Scientist: The target is an HTH arsR-type domain-containing protein.

Target sequence: MPTDPNPSEVFRILGARRRLAIIRILRHHGPSGANKIAQILGITPAAASQHLKALRQAGLVISERHGYHIPYSLNEETLSECCCEITQACGMHHRLPEPPVGNLEALLEYKARLEEKLEFVKERIAELRSEV

Starting binder: SEEERVRRARELALDMIEGFAPFLEEEAPGSGRSVLDRFRALVARIRPENVEPVASRIASRFLRIIRYYVEYGDDLEDFLREMEEEERR

Backbone model:
């Protein structure tokens, strides 16, 4: 599995309406198999599987066999990393994700992610202060 | 070499624009054309001294569009209009 996605290939794959619709399904419904995705989109399971294969080959989704089921989930890191390969760009996000509620493990993971972002910001501030 | 970096950046940016254009033209036919024209104009301005910031701007704008559509929206027209207004500053 390639660890460094090709940004040009990622955007070519995302230029297909059905593939972006699949990404929306995975974002809002969580991990889903090809049959569920096909049902939501009104396409055949074979067509959904072909789109999911393309998304997986581009690194945009992850699949893991669980017995008879192969649920797919988003690889959100791939979209953030495309910018870095092209230009050393940072991903500028307008909004923080909403914190999960009702699940201690999820909240701890969310907290750790915020702590990583805070540390990055602290390092950027220190660098800017030393430039004065 | 810097000439090779500029050439690769232009090719990558054009590939991204061409790959994403069908989505924008279908989902936002009014504002999508304006956004595509602006991206093409940015590619034309890529030079050795500005290749990284220009390429970064193009890529980050594509990522903003994708994330907005995935998270929030079926209608991109207003979002694209506001994004272009931010860029005029």
């Amino acid at each position: 599995m390639p660890t460094d996605p090709n940004p040009s290939e990622v955007f070519r794959i995302l230029g297909a309406r059905r593939r972006l619709a699949i990404i929306r399904i995975l974002r809002h419904h969580g991990p889903s198999g090809a049959n569920k995705i096909a049902q939501i989109l009104g396409i055949t399971p074979a067509a959904a599987s072909q789109h999911l294969k393309a998304l997986r080959q581009a690194g945009l989704v992850i699949s893991e066999r669980h017995g008879y089921h192969i649920p797919y989930s988003l690889n959100e890191e791939t979209l953030s990393e495309c910018c870095c390969e092209i230009t050393q760009a940072c991903g500028m996000h307008h909004r923080l994700p909403e914190p999960p509620v009702g699940n201690l493990e999820a909240l701890l993971e969310y907290k750790a992610r915020l702590e990583e972002k805070l540390e990055f910001v602290k390092e950027r501030i220190a660098e800017l202060r030393s430039e004065v | 070499s810097e000439e090779e970096r500029v050439r690769r950046a232009r090719e990558l940016a054009l590939d991204m624009i061409e790959g994403f254009a069908p989505f924008l033209e279908e989902e936002a036919p009014g504002s999508g054309r304006s956004v595509l024209d602006r991206f093409r104009a940015l590619v034309a301005r890529i030079r050795p001294e500005n290749v990284e910031p220009v390429a970064s701007r193009i890529a980050s704008r594509f990522l903003r569009i994708i994330r907005y559509y995935v998270e929030y929206g079926d209608d991109l027209e207003d979002f694209l209009r506001e994004m272009e207004e931010e860029e005029r500053r």

All structures and effects on binding discussed here are computed predictions, not measurements.

What happens with G19->F, S56->T and D74->A in the binder?

Colleague: This mutant ranks lower, with no reliable placement on the target. Binder G19, in helix 1, grazes target F11, R12 and G15, so a phenyl ring may not fit there. Binder S56 and D74 make no lasting contact, but cannot be ruled out. The starting binder remains our template.

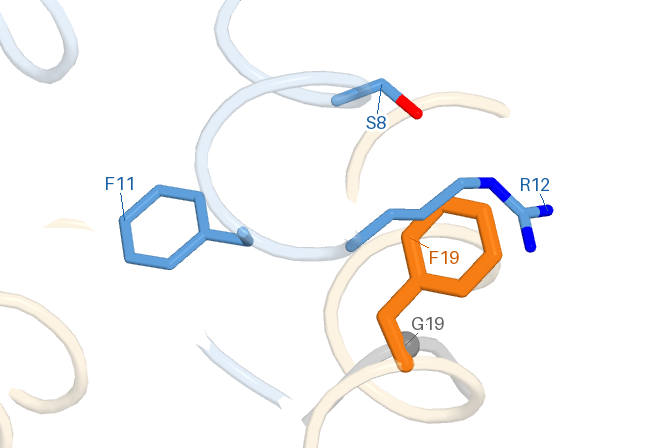
G19->F near target S8, F11 and R12, with the old residue gray, the new one orange and target residues blue. In every panel, a dashed line is a polar contact in that particular model; a bond that most other predictions lack is treated as absent in the text.

Scientist: What about M16->K, G19->Q and E26->Y?

Colleague: A predicted loss, again without a dependable complex. In the template, M16 lies against target F11 and I86, and E26 forms a salt bridge with target R17. Putting charge on a hydrophobic patch, removing the acid or crowding position 19 could each be responsible.

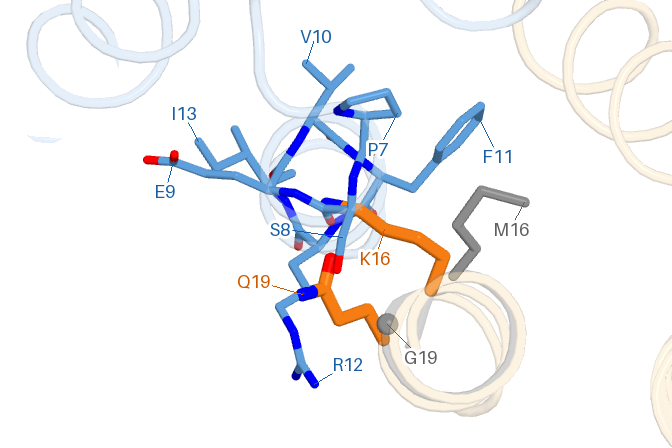
M16->K and G19->Q beside target residues P7 through I13.

Scientist: And E71->R alone?

Colleague: That is expected to hurt. Binder E71, in helix 3, pairs with target R27, and the mutant has no convincing binding mode. Reversing the charge probably turns attraction into repulsion.

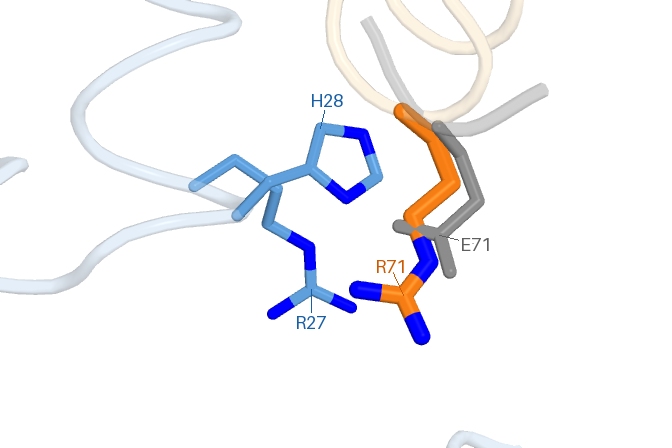
E71->R with target R27 and H28.

Scientist: How do A55->V, S56->A and L63->G fare?

Colleague: They rank about level, so the template stays. Glycine gives up binder L63's contacts with target F11 and C83. Meanwhile the binder shifts, bringing its V55 onto target C90, its A56 onto target M92 and its F20 onto target F11. The new packing may offset the lost leucine.

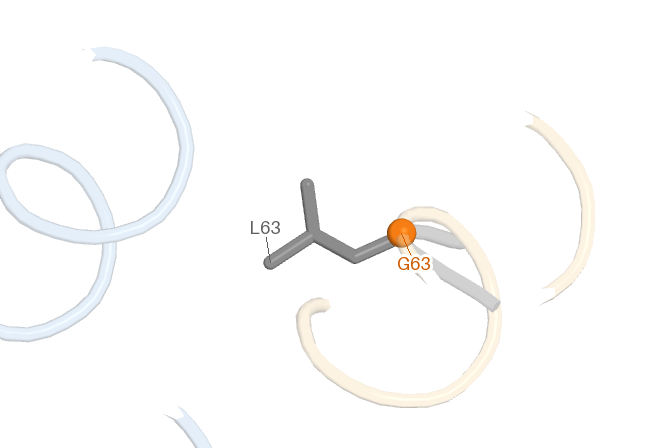
The site of L63->G on the binder.

Scientist: What does L80->V do?

Colleague: It gives a predicted gain, and this mutant becomes the template. Neither leucine nor valine at this helix 4 position has a persistent contact with the target, so the contacts do not explain the result.

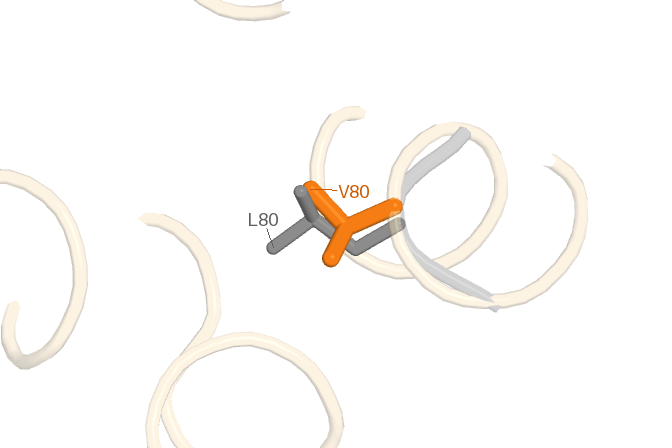
The site of L80->V on the binder.

Scientist: Suppose we add A9->N, L63->W and D74->V.

Colleague: The calculation favors them, and all three are carried forward. Binder L63 touched target F11 and C83; with the binder repositioned, W63 meets target L14, L79 and C83. The broad indole plausibly fills this hydrophobic surface better. Binder positions 9 and 74 make no stable contact before or after, though their share cannot be separated.

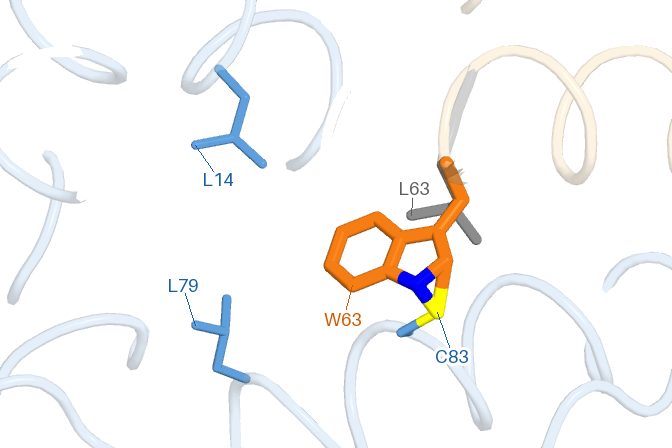
L63->W with target L14, L79 and C83.

Scientist: What about F20->I with F23->L?

Colleague: A large predicted loss. In the template's helix 1, F20 rests on target F11 and L14, while F23 covers target G15, R17 and L20 and makes a backbone hydrogen bond to G15. The mutant cannot be placed reliably, suggesting that smaller aliphatic side chains do not replace these rings.

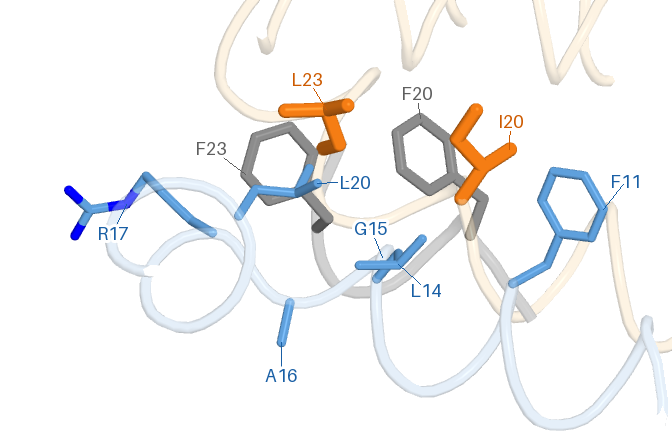
F20->I and F23->L near target F11, L14, G15, R17 and L20.

Scientist: And M16->L, E52->R and F79->L?

Colleague: That mutant ranks far lower. Binder L16 keeps methionine's contacts with target P7, S8 and F11, and positions 52 and 79 still have no regular partner. Yet the binder moves, losing F20's packing on target L14, F23's hydrogen bond to target G15 and E26's salt bridge to target R17. Which substitution causes this is unclear.

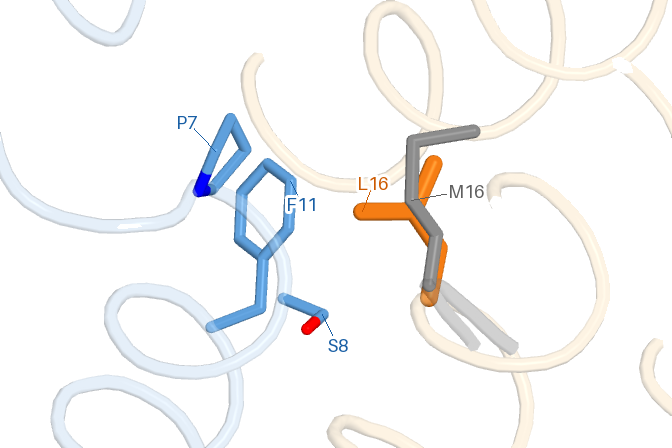
M16->L with target P7, S8 and F11.

Scientist: How about F23->L, E27->K and Y72->M?

Colleague: They are strongly disfavored, and no trustworthy complex emerges. Besides removing the F23 ring, they put a positive charge where binder E27 paired with target R17, which likely causes repulsion. Binder Y72 had a backbone hydrogen bond to target R24, and its part in the loss is unresolved.

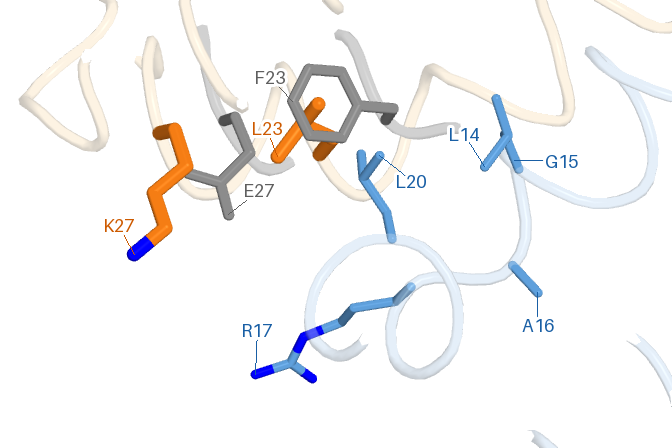
F23->L and E27->K near target G15, R17 and L20.

Scientist: What comes of F62->L with W63->Y?

Colleague: The pair is expected to reduce affinity sharply. Binder position 62 still touches target F11, but Y63 trades target L14 and L79 for F11 and C82, keeping C83. The binder resettles, and its F20 gains target L20. Shrinking two neighboring aromatics may leave the hydrophobic surface poorly filled, though neither is tested alone.

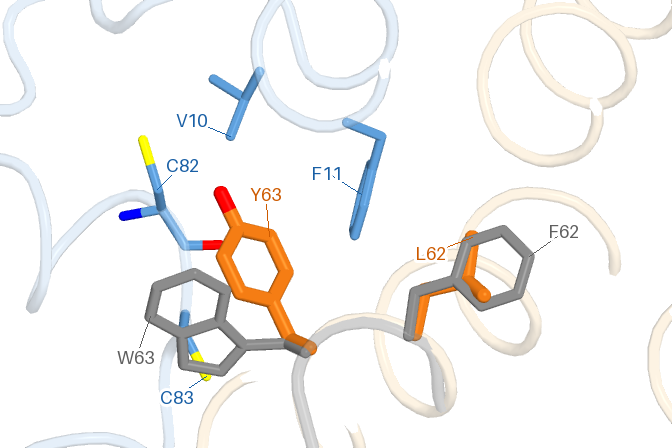
F62->L and W63->Y with target V10, F11, C82 and C83.

Scientist: And S56->H?

Colleague: The ranking hardly changes, so it is not kept. Binder S56 only brushes target C90, whereas histidine lies against target I86 in a shifted complex. An added contact need not bring a predicted gain.

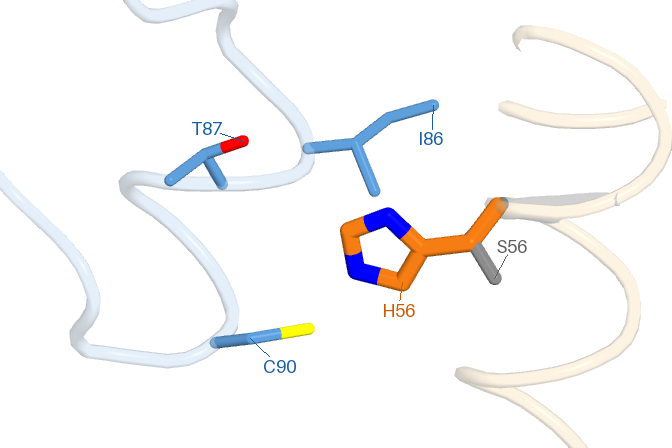
S56->H near target I86, T87 and C90.

Scientist: What does F20->I do by itself?

Colleague: It ranks far lower, with no credible placement even though binder F23 is intact. This isolates the importance of binder F20. Its flat ring probably spans target F11 and L14 in a way that the shorter, branched isoleucine cannot.

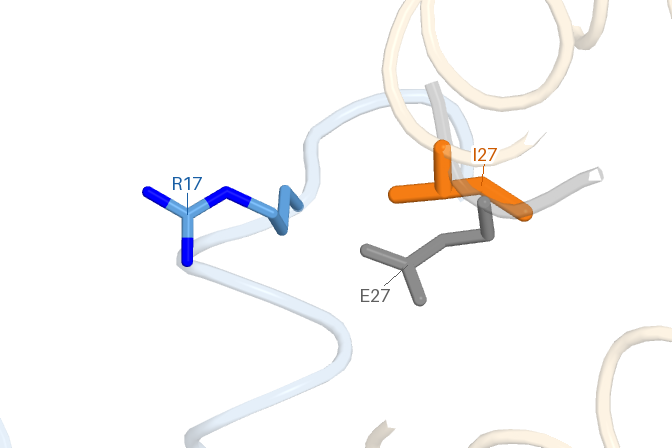
F20->I with target F11, L14, G15 and L20.

Scientist: And E27->I?

Colleague: It is expected to hurt considerably. Binder E27 both lies along target R17 and forms a salt bridge with it. Isoleucine scarcely reaches that arginine, and the binder shifts. A hydrophobic side chain apparently cannot stand in for the charge pair.

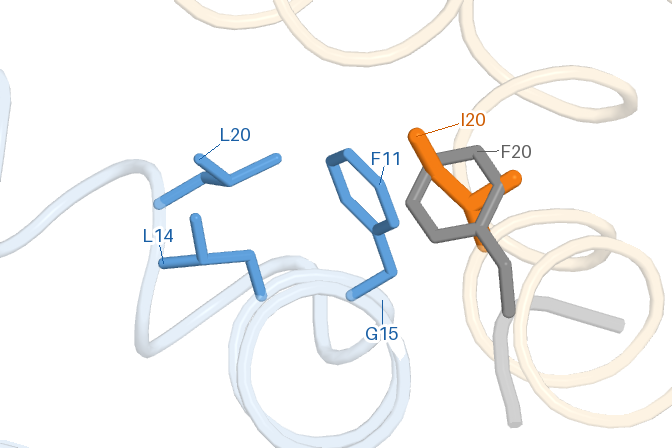
E27->I beside target R17.

Scientist: What about E27->H with V80->A?

Colleague: Another large predicted loss. Binder H27 only skims target R17, with the salt bridge gone and the binder displaced. Binder position 80 has no steady partner either way, though it could act indirectly. Together with the isoleucine and lysine mutants, this suggests that position 27 needs its negative charge.

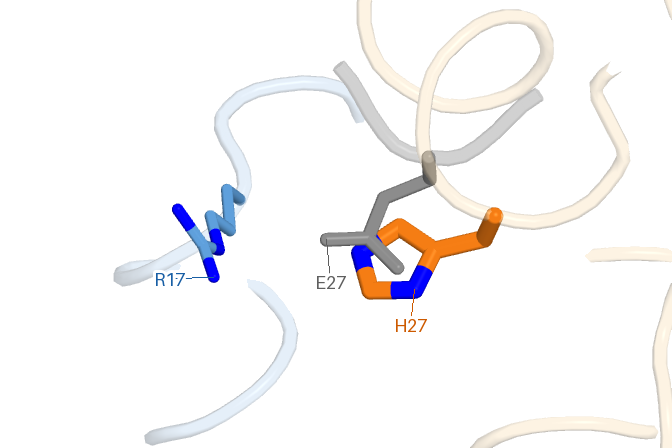
E27->H beside target R17.

Scientist: How do V35->Q and S56->A compare?

Colleague: They come out about even, and the template stands. Binder position 35, in helix 2, stays off the interface, and A56 loses serine's faint touch on target C90. A shift brings binder W63 onto target I86, without a clear computed benefit.

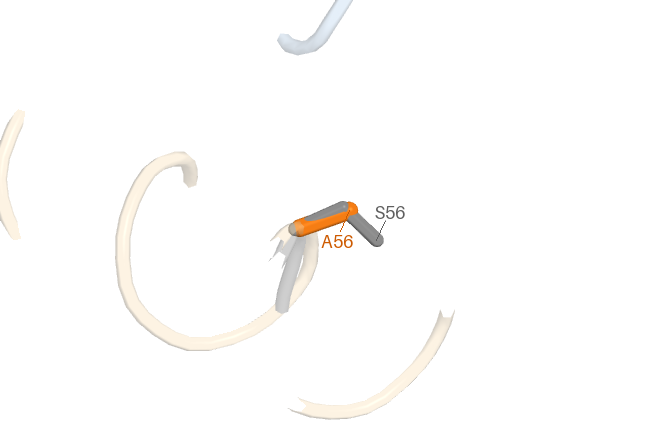
The site of S56->A on the binder.

Scientist: What happens with W63->I?

Colleague: The calculation disfavors it. Isoleucine contacts target F11 and C83 but misses L14 and L79, which tryptophan reached. As the binder moves, its A59 gains target I86, while its M16 loses target P7 and its I66 loses target L14. Tryptophan's reach seems to matter beyond simple hydrophobicity.

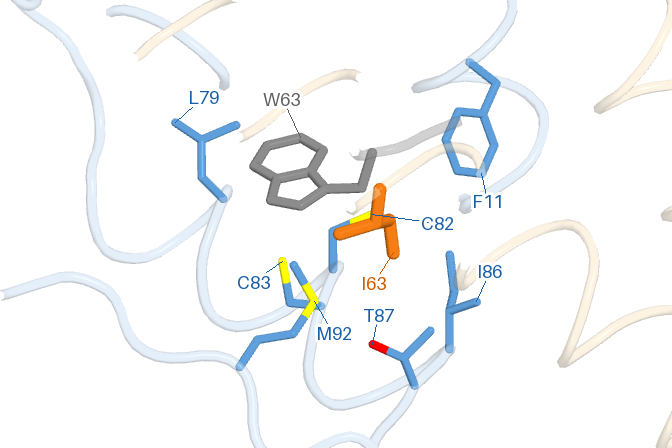
W63->I near target F11, L79, C83 and I86.

Scientist: And Y69->D?

Colleague: It is expected to reduce affinity greatly, and the complex becomes uncertain. Binder Y69, in helix 3, leans on target L20 and R24, with a backbone hydrogen bond to R24. An acid might seem suited to a nearby arginine, but aspartate is probably too short and polar to replace the ring's packing.

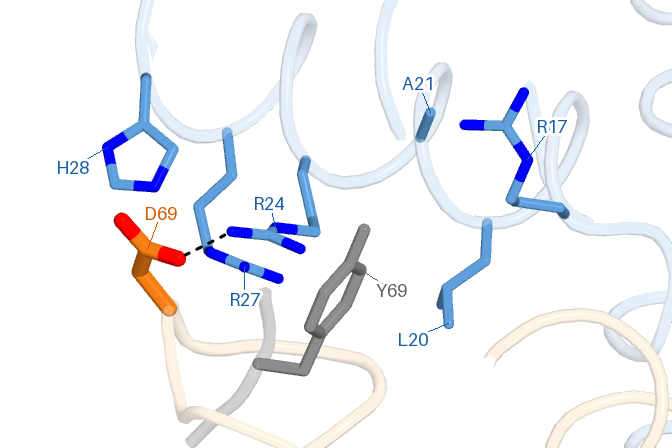
Y69->D near target L20, R24, R27 and H28.

Scientist: What about D15->E with R67->F?

Colleague: This mutant ranks higher and becomes the template. Binder D15 hardly reached target S8, whereas the longer E15 hydrogen bonds to it. Binder F67 settles against target C83, which arginine only grazed. The binder also shifts, adding contacts from its W63, I66 and Y72 to target I86, L20 and P97, respectively. Either substitution, or both, could account for the gain.

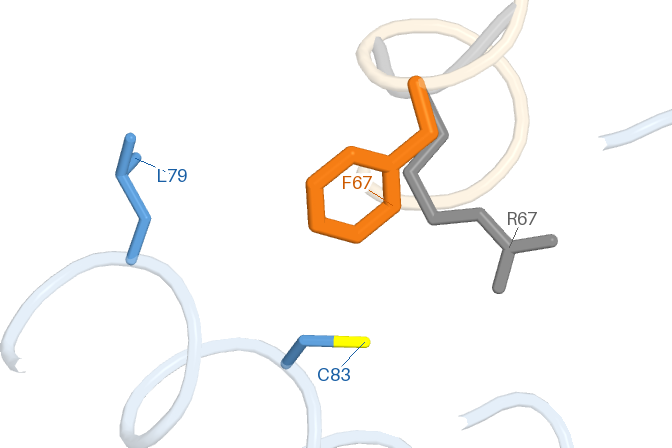
R67->F with target L79 and C83.

Scientist: And V51->A?

Colleague: It is expected to help, and is kept. This binder loop position has no sustained target contact as valine or alanine. Elsewhere, binder E71 gains packing and a salt bridge with target R113. The effect may be indirect, but the contacts do not show how it arises.

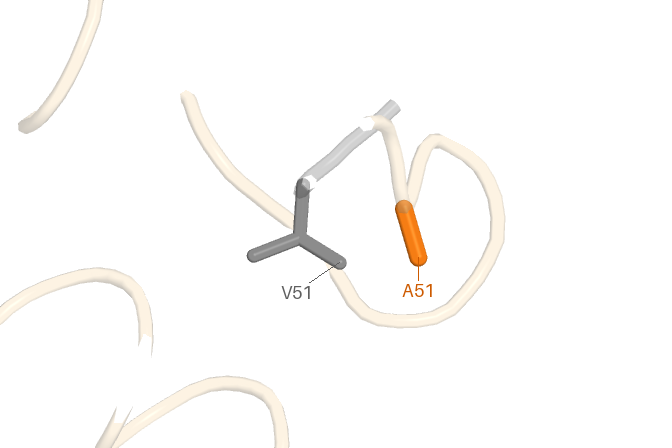
The site of V51->A on the binder.

Scientist: Which design is best overall?

Colleague: That one, which carries A9->N, D15->E, V51->A, L63->W, R67->F, D74->V and L80->V. It ranks far higher than the starting binder, and its interface is predicted with confidence.

Final binder: SEEERVRRNRELALEMIEGFAPFLEEEAPGSGRSVLDRFRALVARIRPENAEPVASRIASRFWRIIFYYVEYGVDLEDFVREMEEEERR

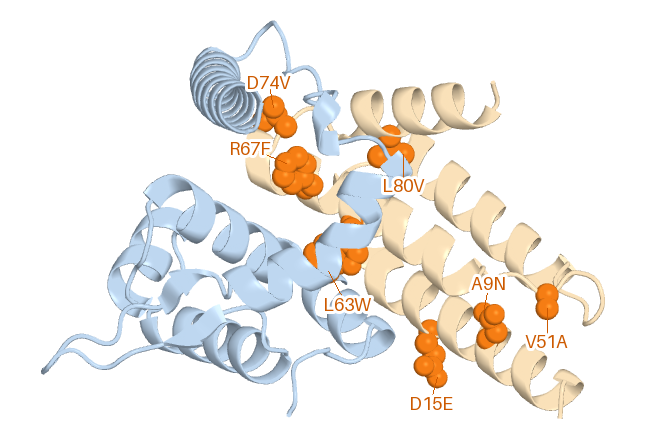
The final complex, with the target pale blue, the binder pale orange and side chains that differ from the start as orange spheres.

Scientist: So what does this target want from a binder?

Colleague: The predictions favor an aromatic, hydrophobic center built from binder helices 1 and 3. Binder F20 covers target F11 and L14, supported by binder M16, F62 and I66, while binder F23 and Y69 lie against target L20. Tryptophan is the preferred residue among those tried at binder position 63, finally reaching target V10, F11, L14, L79, C82 and I86.

Around that center, they favor acids facing the target's arginines: binder E26 and E27 at target R17, and binder E71 at target R27 and R113. Binder E15 adds a hydrogen bond to target S8, and binder Y72 meets the target's proline-rich loop around P97. Single substitutions give the clearest support for binder F20, E27, W63, Y69 and E71.

The calculation disfavors shrinking the central aromatics and removing or reversing the acids that pair with arginines. Bulk at binder position 19 and charge at 16 also look risky, though both appear only in combined mutants. Binder position 56 seems tolerant, and the predicted gains at 51 and 80 suggest that positions outside the interface deserve attention too.